# Nanobody replacements against a ribosomal subunit interface protein

The surface covered by this nanobody was a stretch of β-sheet and an adjoining loop on a ribosomal subunit interface protein from Bacteriovoracales. It offered a hydrophobic patch, charged side chains and accessible backbone groups.

Target: MKCTITFRNLDHTEALDNKIKTKSEKLTKFLGPEATIKWVCWVEKKKQYAEAIVAHKSNSFIAKAESEDLYKTMDIVLDKISGQIEHAR

Starting nanobody: EVQLVESGGGLVQAGGSLGLSCSASGLTVRRTLLGWYRQAPGKQREFVARIFDAEIIGYADTVKGRFTISRDNAKNTVYLQMNSLKPEDTAVYYCSSQDSYGERYWGQGTLVTVSS

In silico complex, binder last:
Amino acid sequence: MKCTITFRNLDHTEALDNKIKTKSEKLTKFLGPEATIKWVCWVEKKKQYAEAIVAHKSNSFIAKAESEDLYKTMDIVLDKISGQIEHAR
Amino acid sequence: EVQLVESGGGLVQAGGSLGLSCSASGLTVRRTLLGWYRQAPGKQREFVARIFDAEIIGYADTVKGRFTISRDNAKNTVYLQMNSLKPEDTAVYYCSSQDSYGERYWGQGTLVTVSS
């Protein structure tokens, strides 16, 4: 799965990149290796936001969430996208 | 309330070009997953193109190289430029959006007829 990440006003570290890529791999069982995911992450008013756009062939999915912790926010986003994929199946 | 309004459909000769527009209200096209779908008589609605930003742009194989999706954030509008049109491109073209909650919205459609 191709994974790209954009940060607004957050530090970009190798450890953060690796964690996001690892979390994103859970979608591979639904979509296979040719899917793409784009993350956009930012902080606003002390909340950690994440949005993900997933594209695979003719299918596309998007979800956004926020919380106090970026990794928790990303788990919420991935859960929403997994639900969308299952409903489209 | 989200509203999507397509325009620009019409009759065109094979080999010709046509530009479609989709005006949006109740959403901001910046950072919205937008797309074009089409439905020919007696067929299922099919994907044509999608755009989210400069990195997420995609096309159906049947239109790659001939169609271009774009957007204008200031006008809150998404476009589909269709070149080298074929009779097989004849369909009702629908603008679509998908919000961050997974809800999908549709316009009323605009008819494109390509004659040989």

Numbering is sequential along each chain, rather than by an antibody scheme. All structures and effects on binding here came from computation, not experiment.

Initially, the binder's Leu33 (CDR1) and Phe52 (CDR2) rested on target Ile53. In CDR2, Asp53 and Glu55 formed salt bridges with target Lys38, while Arg50 reached the backbone of target Lys57. CDR3 lay along target residues 60 to 64. Each step was compared with the parent, meaning the best design up to then.

## 1. R31Y + E55G

Within the binder, R31Y + E55G sharply decreased predicted affinity, and no reliable pose emerged. Arg31 in CDR1 had lacked a steady contact, whereas Glu55 had paired with target Lys38. Losing that charge pair was a plausible cause, but this step could not separate the replacements. Neither was kept.

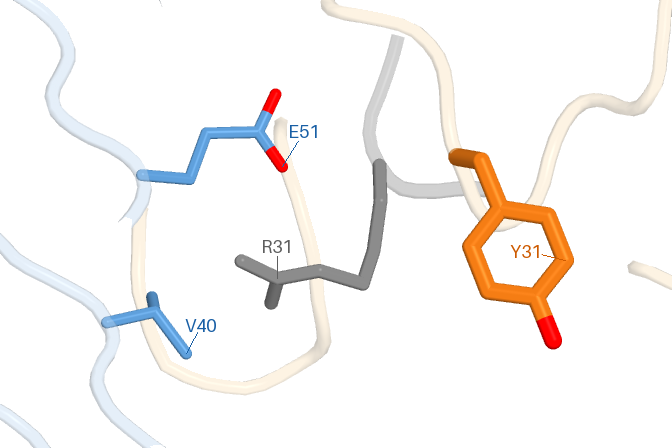
R31Y near target Val40 and Glu51, with the old side chain gray, the new one orange and target residues blue. Here and below, any dashes link polar atoms that lie close in one sampled model; the text counts only contacts that most of the models share.

## 2. S100G

Summary for S100G: a predicted improvement. Ser100 in CDR3 had hydrogen-bonded to target Glu51 and touched Ala63 and Lys64. Glycine instead made a backbone-to-backbone hydrogen bond with Lys64, suggesting that removing the side chain let the loop settle against the strand. The binder's Tyr101 also gained contact with Lys64, and its Arg50 with target Asn59 and Ser60. This became the parent.

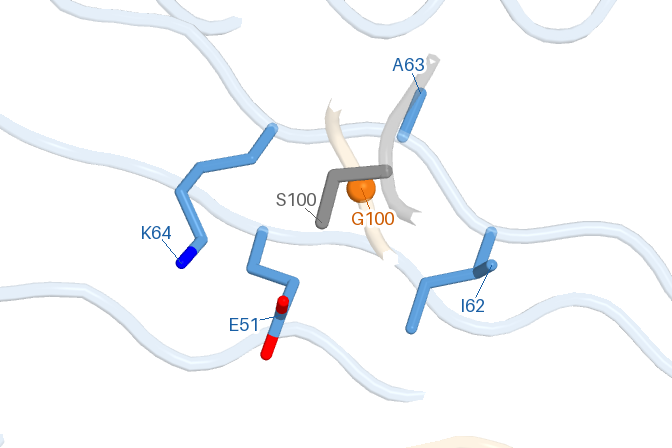
S100G with target Glu51, Ile62, Ala63 and Lys64.

## 3. D99N

The D99N variant was predicted to roughly keep the parent's affinity. Both aspartate and its neutral counterpart only grazed target Ile62 from this CDR3 position. The binder's Arg50 gained a hydrogen bond to target Ser60 without evident benefit, and the parent stayed.

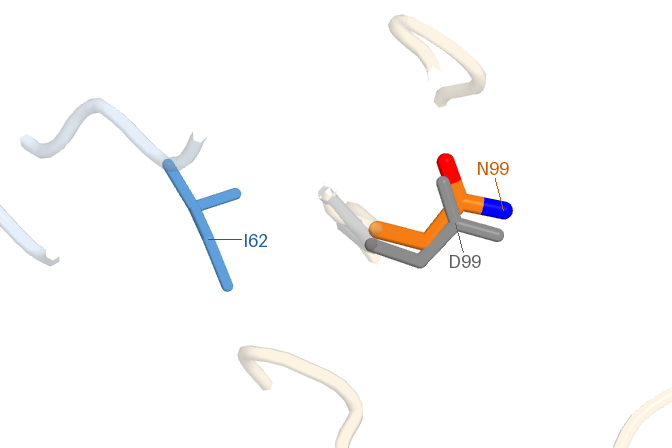
D99N beside target Ile62.

## 4. L33I + I56L

Checked in silico, L33I + I56L looked like a wash. Binder residue 33 still lay against target Ile53, Ser60 and Ile62, and residue 56 against Lys38 and Ile53, as might be expected when hydrophobic isomers are exchanged. Elsewhere, the binder's Arg31 gained a salt bridge to target Glu51, while its Arg50 lost the bond to the target's Asn59 backbone. The pair was not retained.

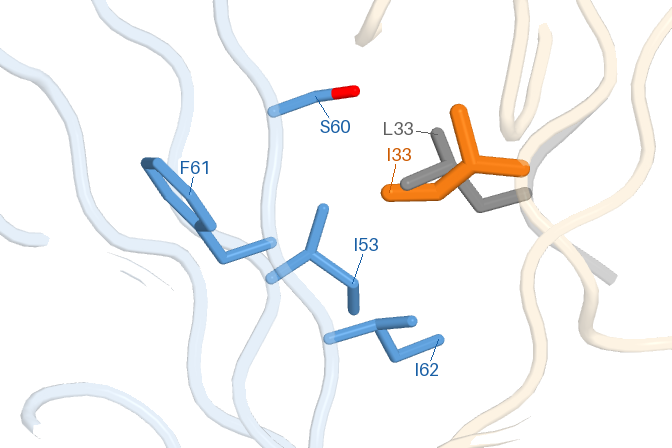
L33I with target Ile53, Ser60, Phe61 and Ile62.

## 5. Y101K

What Y101K did, basically, was greatly reduce predicted binding, leaving no trustworthy pose. Tyr101 in CDR3 had leaned on target Lys64. An aromatic ring suits lysine's long hydrocarbon stem, and replacing it with another positive charge probably traded that contact for repulsion. Tyrosine stayed.

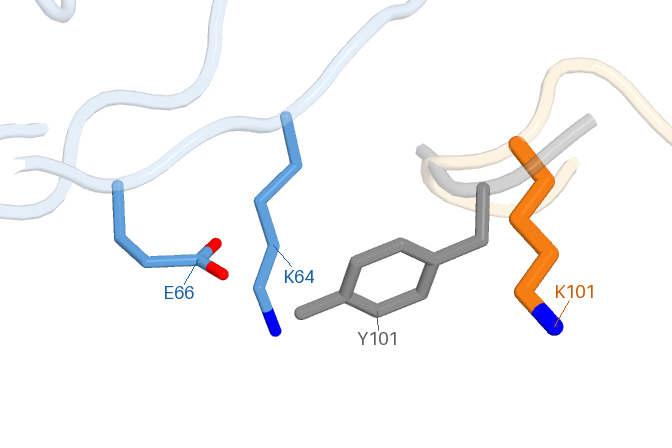
Y101K with target Lys64 and Glu66.

## 6. E55D + G100S

For E55D + G100S, the prediction was a large regression from the parent, with no dependable placement on the target. Glu55 had bridged to target Lys38, and Gly100 had bonded to the Lys64 backbone. Restoring serine undid step 2, but the starting design had docked with that serine. This cast suspicion on Asp55, which kept the charge but may have been too short. Both were discarded.

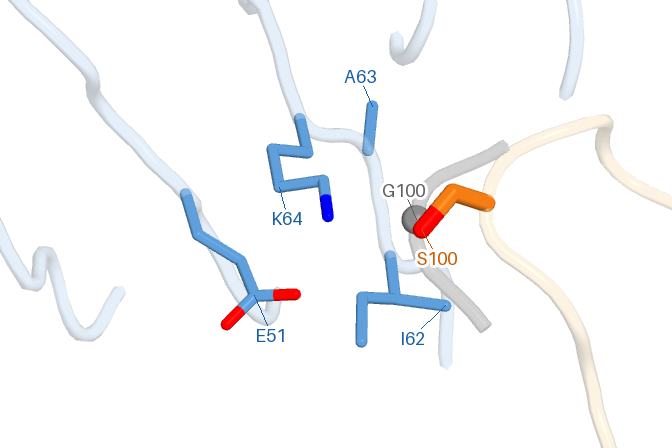
G100S with target Glu51, Ile62, Ala63 and Lys64.

## 7. D99L

Within the binder, D99L lowered modelled affinity steeply. Leucine, like aspartate, only brushed target Ile62. The binder even gained contacts, from Glu55 to target Lys38 and from Tyr101 to target Glu66, so the contacts did not explain the loss. Since asparagine had been tolerated, the loop may have needed a small polar residue here. The parent was unchanged.

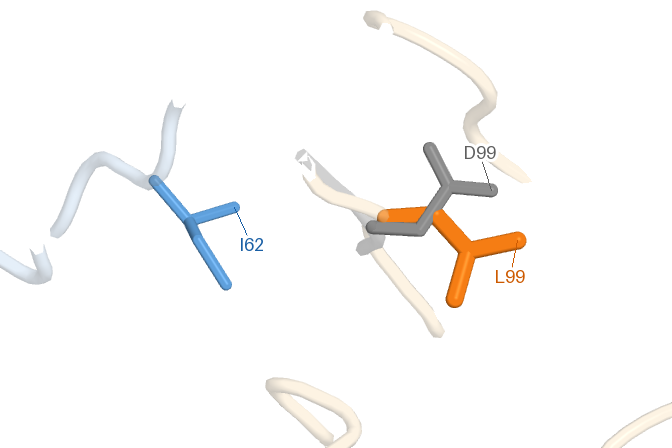
D99L beside target Ile62.

## 8. G100T

Summary for G100T: a major predicted setback. Threonine pressed against target Glu51, Ile62 and Lys64, but glycine's backbone bond to Lys64 disappeared. The binder's Leu33 lost target Ser60 and Ile62, and its Arg50 lost Asn59, although its Arg104 gained a bond to Ser60. As with serine, a side chain here seemed to hold CDR3 off the strand. Glycine stayed.

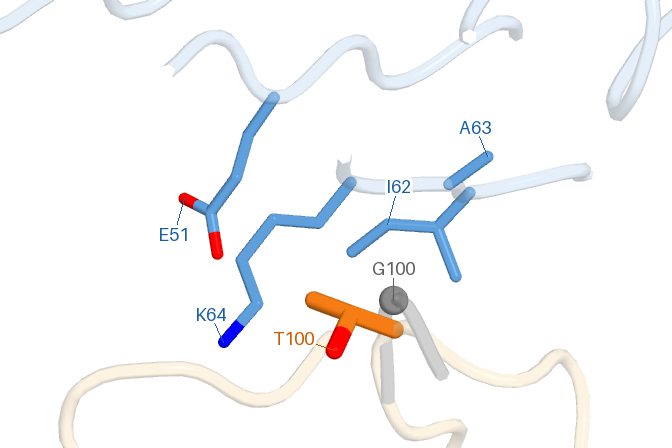
G100T with target Glu51, Ile62, Ala63 and Lys64.

## 9. R31V

The R31V variant was expected to lose affinity. Arg31 had sat near the like-charged target Arg8, and valine removed that possible repulsion but found no steady partner. Meanwhile, the binder's Leu33 lost target Ser60 and Ile62, and its Ile56 lost target Ile53. A short, branched residue may have shifted CDR1, and removing the charge was evidently not enough. Valine was dropped.

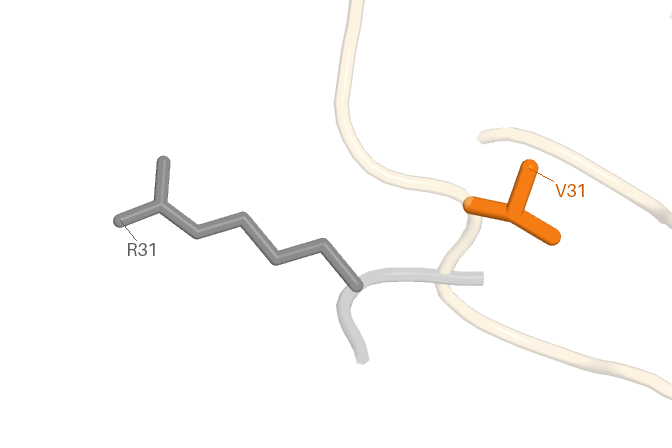
R31V, with the old binder laid onto the new pose and no target residue close enough to draw.

## 10. L33S + R50D

Checked in silico, L33S + R50D looked like a severe downgrade, without a credible pose. Leu33 had covered target Ile53, Ser60 and Ile62. Arg50 had touched target Ala55 and Ser60 and bonded to the backbone of Lys57 and Asn59. Serine offered little hydrophobic surface, and aspartate could not donate hydrogen bonds to backbone carbonyls. Either might have been responsible, and neither was kept.

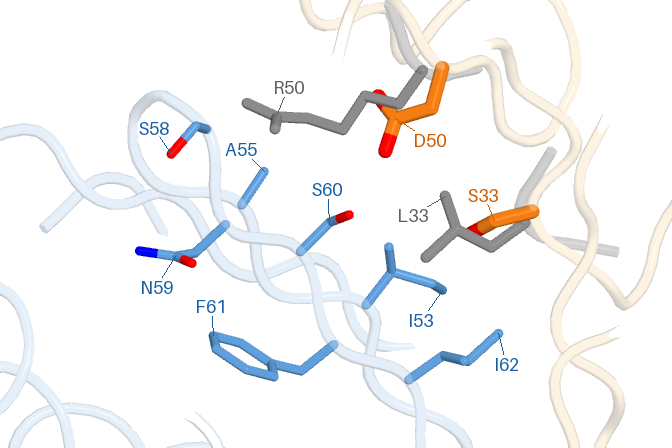
L33S + R50D laid onto the earlier design's pose, with target Ile53, Ala55 and Ser58 through Ile62.

## 11. R50G

What R50G did was cut predicted binding drastically, again leaving the pose unresolved. Glycine had no side chain to lie across target Ala55 and Ser60 or reach the backbone at Lys57 and Asn59. Tested alone, it pointed to Arg50 as an anchor, and arginine stayed.

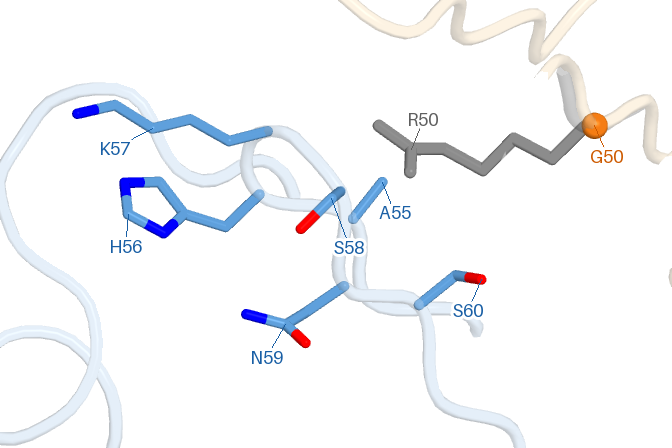
R50G laid onto the earlier design's pose, with target Ala55 through Ser60.

## 12. I56V + D99N

For I56V + D99N, the prediction was an improvement on the parent. The smaller Val56 in CDR2 kept contact with target Lys38 but gave up Ile53. Asn99 still only skimmed target Ile62, and the bond from binder Arg50 to target Ser60 reappeared. D99N alone had been neutral, so valine seemed to make the difference, by itself or with asparagine, though the contacts did not show why. Both were carried forward.

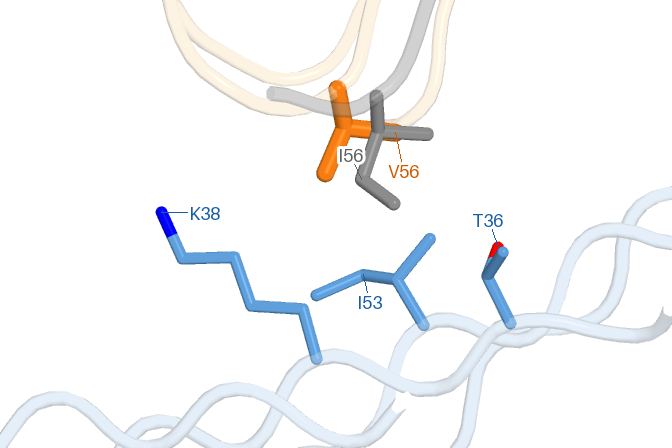
I56V with target Thr36, Lys38 and Ile53.

## 13. R50N

Within the binder, R50N caused a large drop in predicted affinity, and no convincing complex formed in the model. In this parent, Arg50 had touched target Ala55 and bonded to Ser60 and the Lys57 backbone. Asparagine can also donate hydrogen bonds, but probably lacked the reach or the charge. It was rejected.

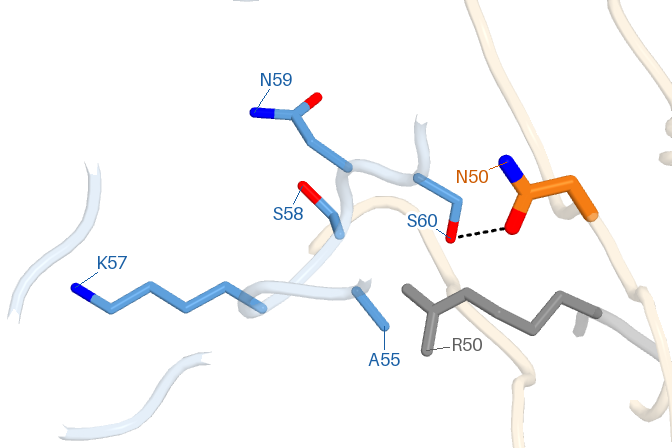
R50N with target Ala55 and Lys57 through Ser60.

## 14. E55A

Summary for E55A: a large computed setback. The binder's Glu55 had both rested against target Lys38 and formed a salt bridge with it, while alanine hardly reached it. Together with steps 1 and 6, this suggested that the position needed both negative charge and length. Glutamate stayed.

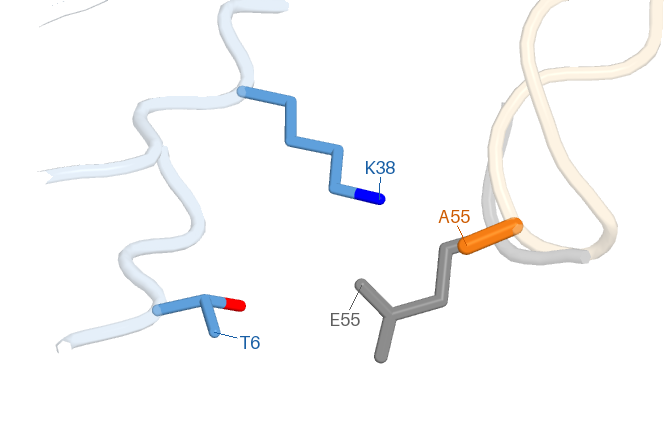
E55A with target Thr6 and Lys38.

## 15. R50H

The R50H variant was predicted to lose a great deal of affinity. Histidine touched target Ile53 and bonded to Ser60, but missed arginine's contacts with Ala55 and the Lys57 backbone. The binder's framework Tyr37 gained bonds to target Asn59 and Ser60. However, binder Leu33 lost Ser60, and binder Asp53 and Glu55 lost their salt bridges to target Lys38. The shorter side chain apparently let the whole nanobody shift, and it was not kept.

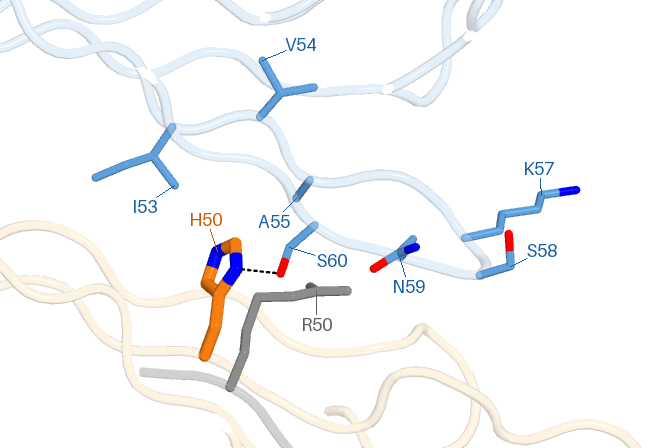
R50H with target Ile53, Val54, Ala55 and Lys57 through Ser60.

## 16. R31Y

Checked in silico, R31Y looked like an upgrade. In this parent, Arg31 had bridged to target Glu51 while sitting near the positive Arg8. Tyrosine gave up the bridge and only lightly touched Arg8. Given valine's result, the gain may have come from removing the charge while keeping a large side chain. Tyrosine was retained, which made E55G the likelier culprit in step 1, although the parents differed.

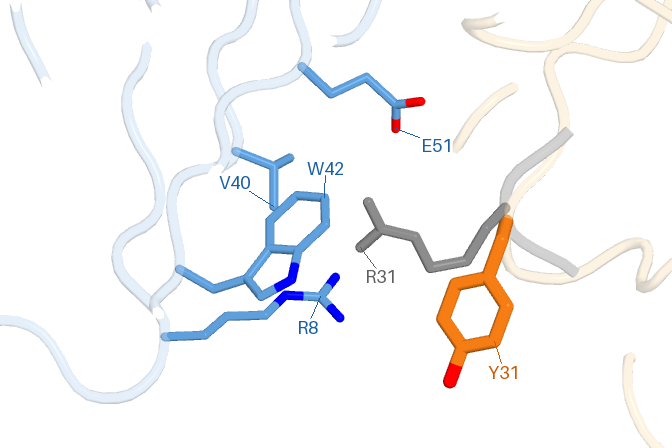
R31Y with target Arg8, Val40, Trp42 and Glu51.

## What the predictions favored

The best design combined R31Y + I56V + D99N + S100G. It was predicted to bind far better than the start, with a confidently modelled interface.

Final nanobody: EVQLVESGGGLVQAGGSLGLSCSASGLTVRYTLLGWYRQAPGKQREFVARIFDAEVIGYADTVKGRFTISRDNAKNTVYLQMNSLKPEDTAVYYCSSQNGYGERYWGQGTLVTVSS

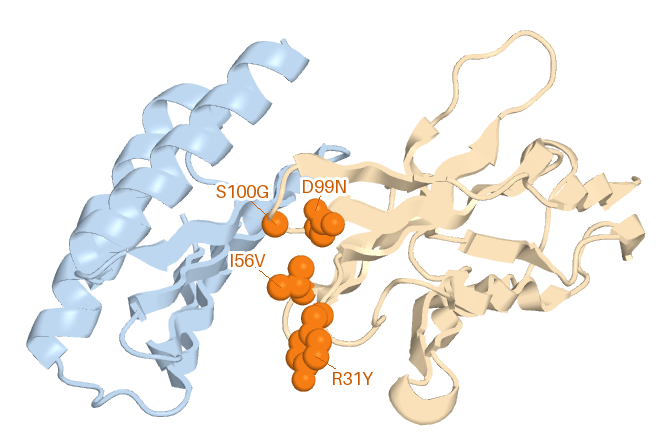
The final complex, with the target pale blue, the binder pale orange and side chains that differ from the start as orange spheres.

The predictions favored a long, positive arginine at binder position 50 to reach the backbone around the target's Lys57 loop, and glutamate at binder position 55 to pair with target Lys38. The binder's Asp53 shared that lysine, though it was never varied. The target's Ile53 and Ile62 were covered by hydrophobic side chains: leucine or possibly isoleucine at binder position 33, alongside the unvaried Phe52.

At target Lys64, the models preferred glycine at binder position 100 for backbone pairing and tyrosine at 101 for side-chain contact. Around the edges of the binder's site, they favored tyrosine at 31, valine at 56 and a small polar residue at 99. They argued against shortening binder residues 50 or 55, adding a side chain at 100, and placing lysine at 101, leucine at 99 or valine at 31.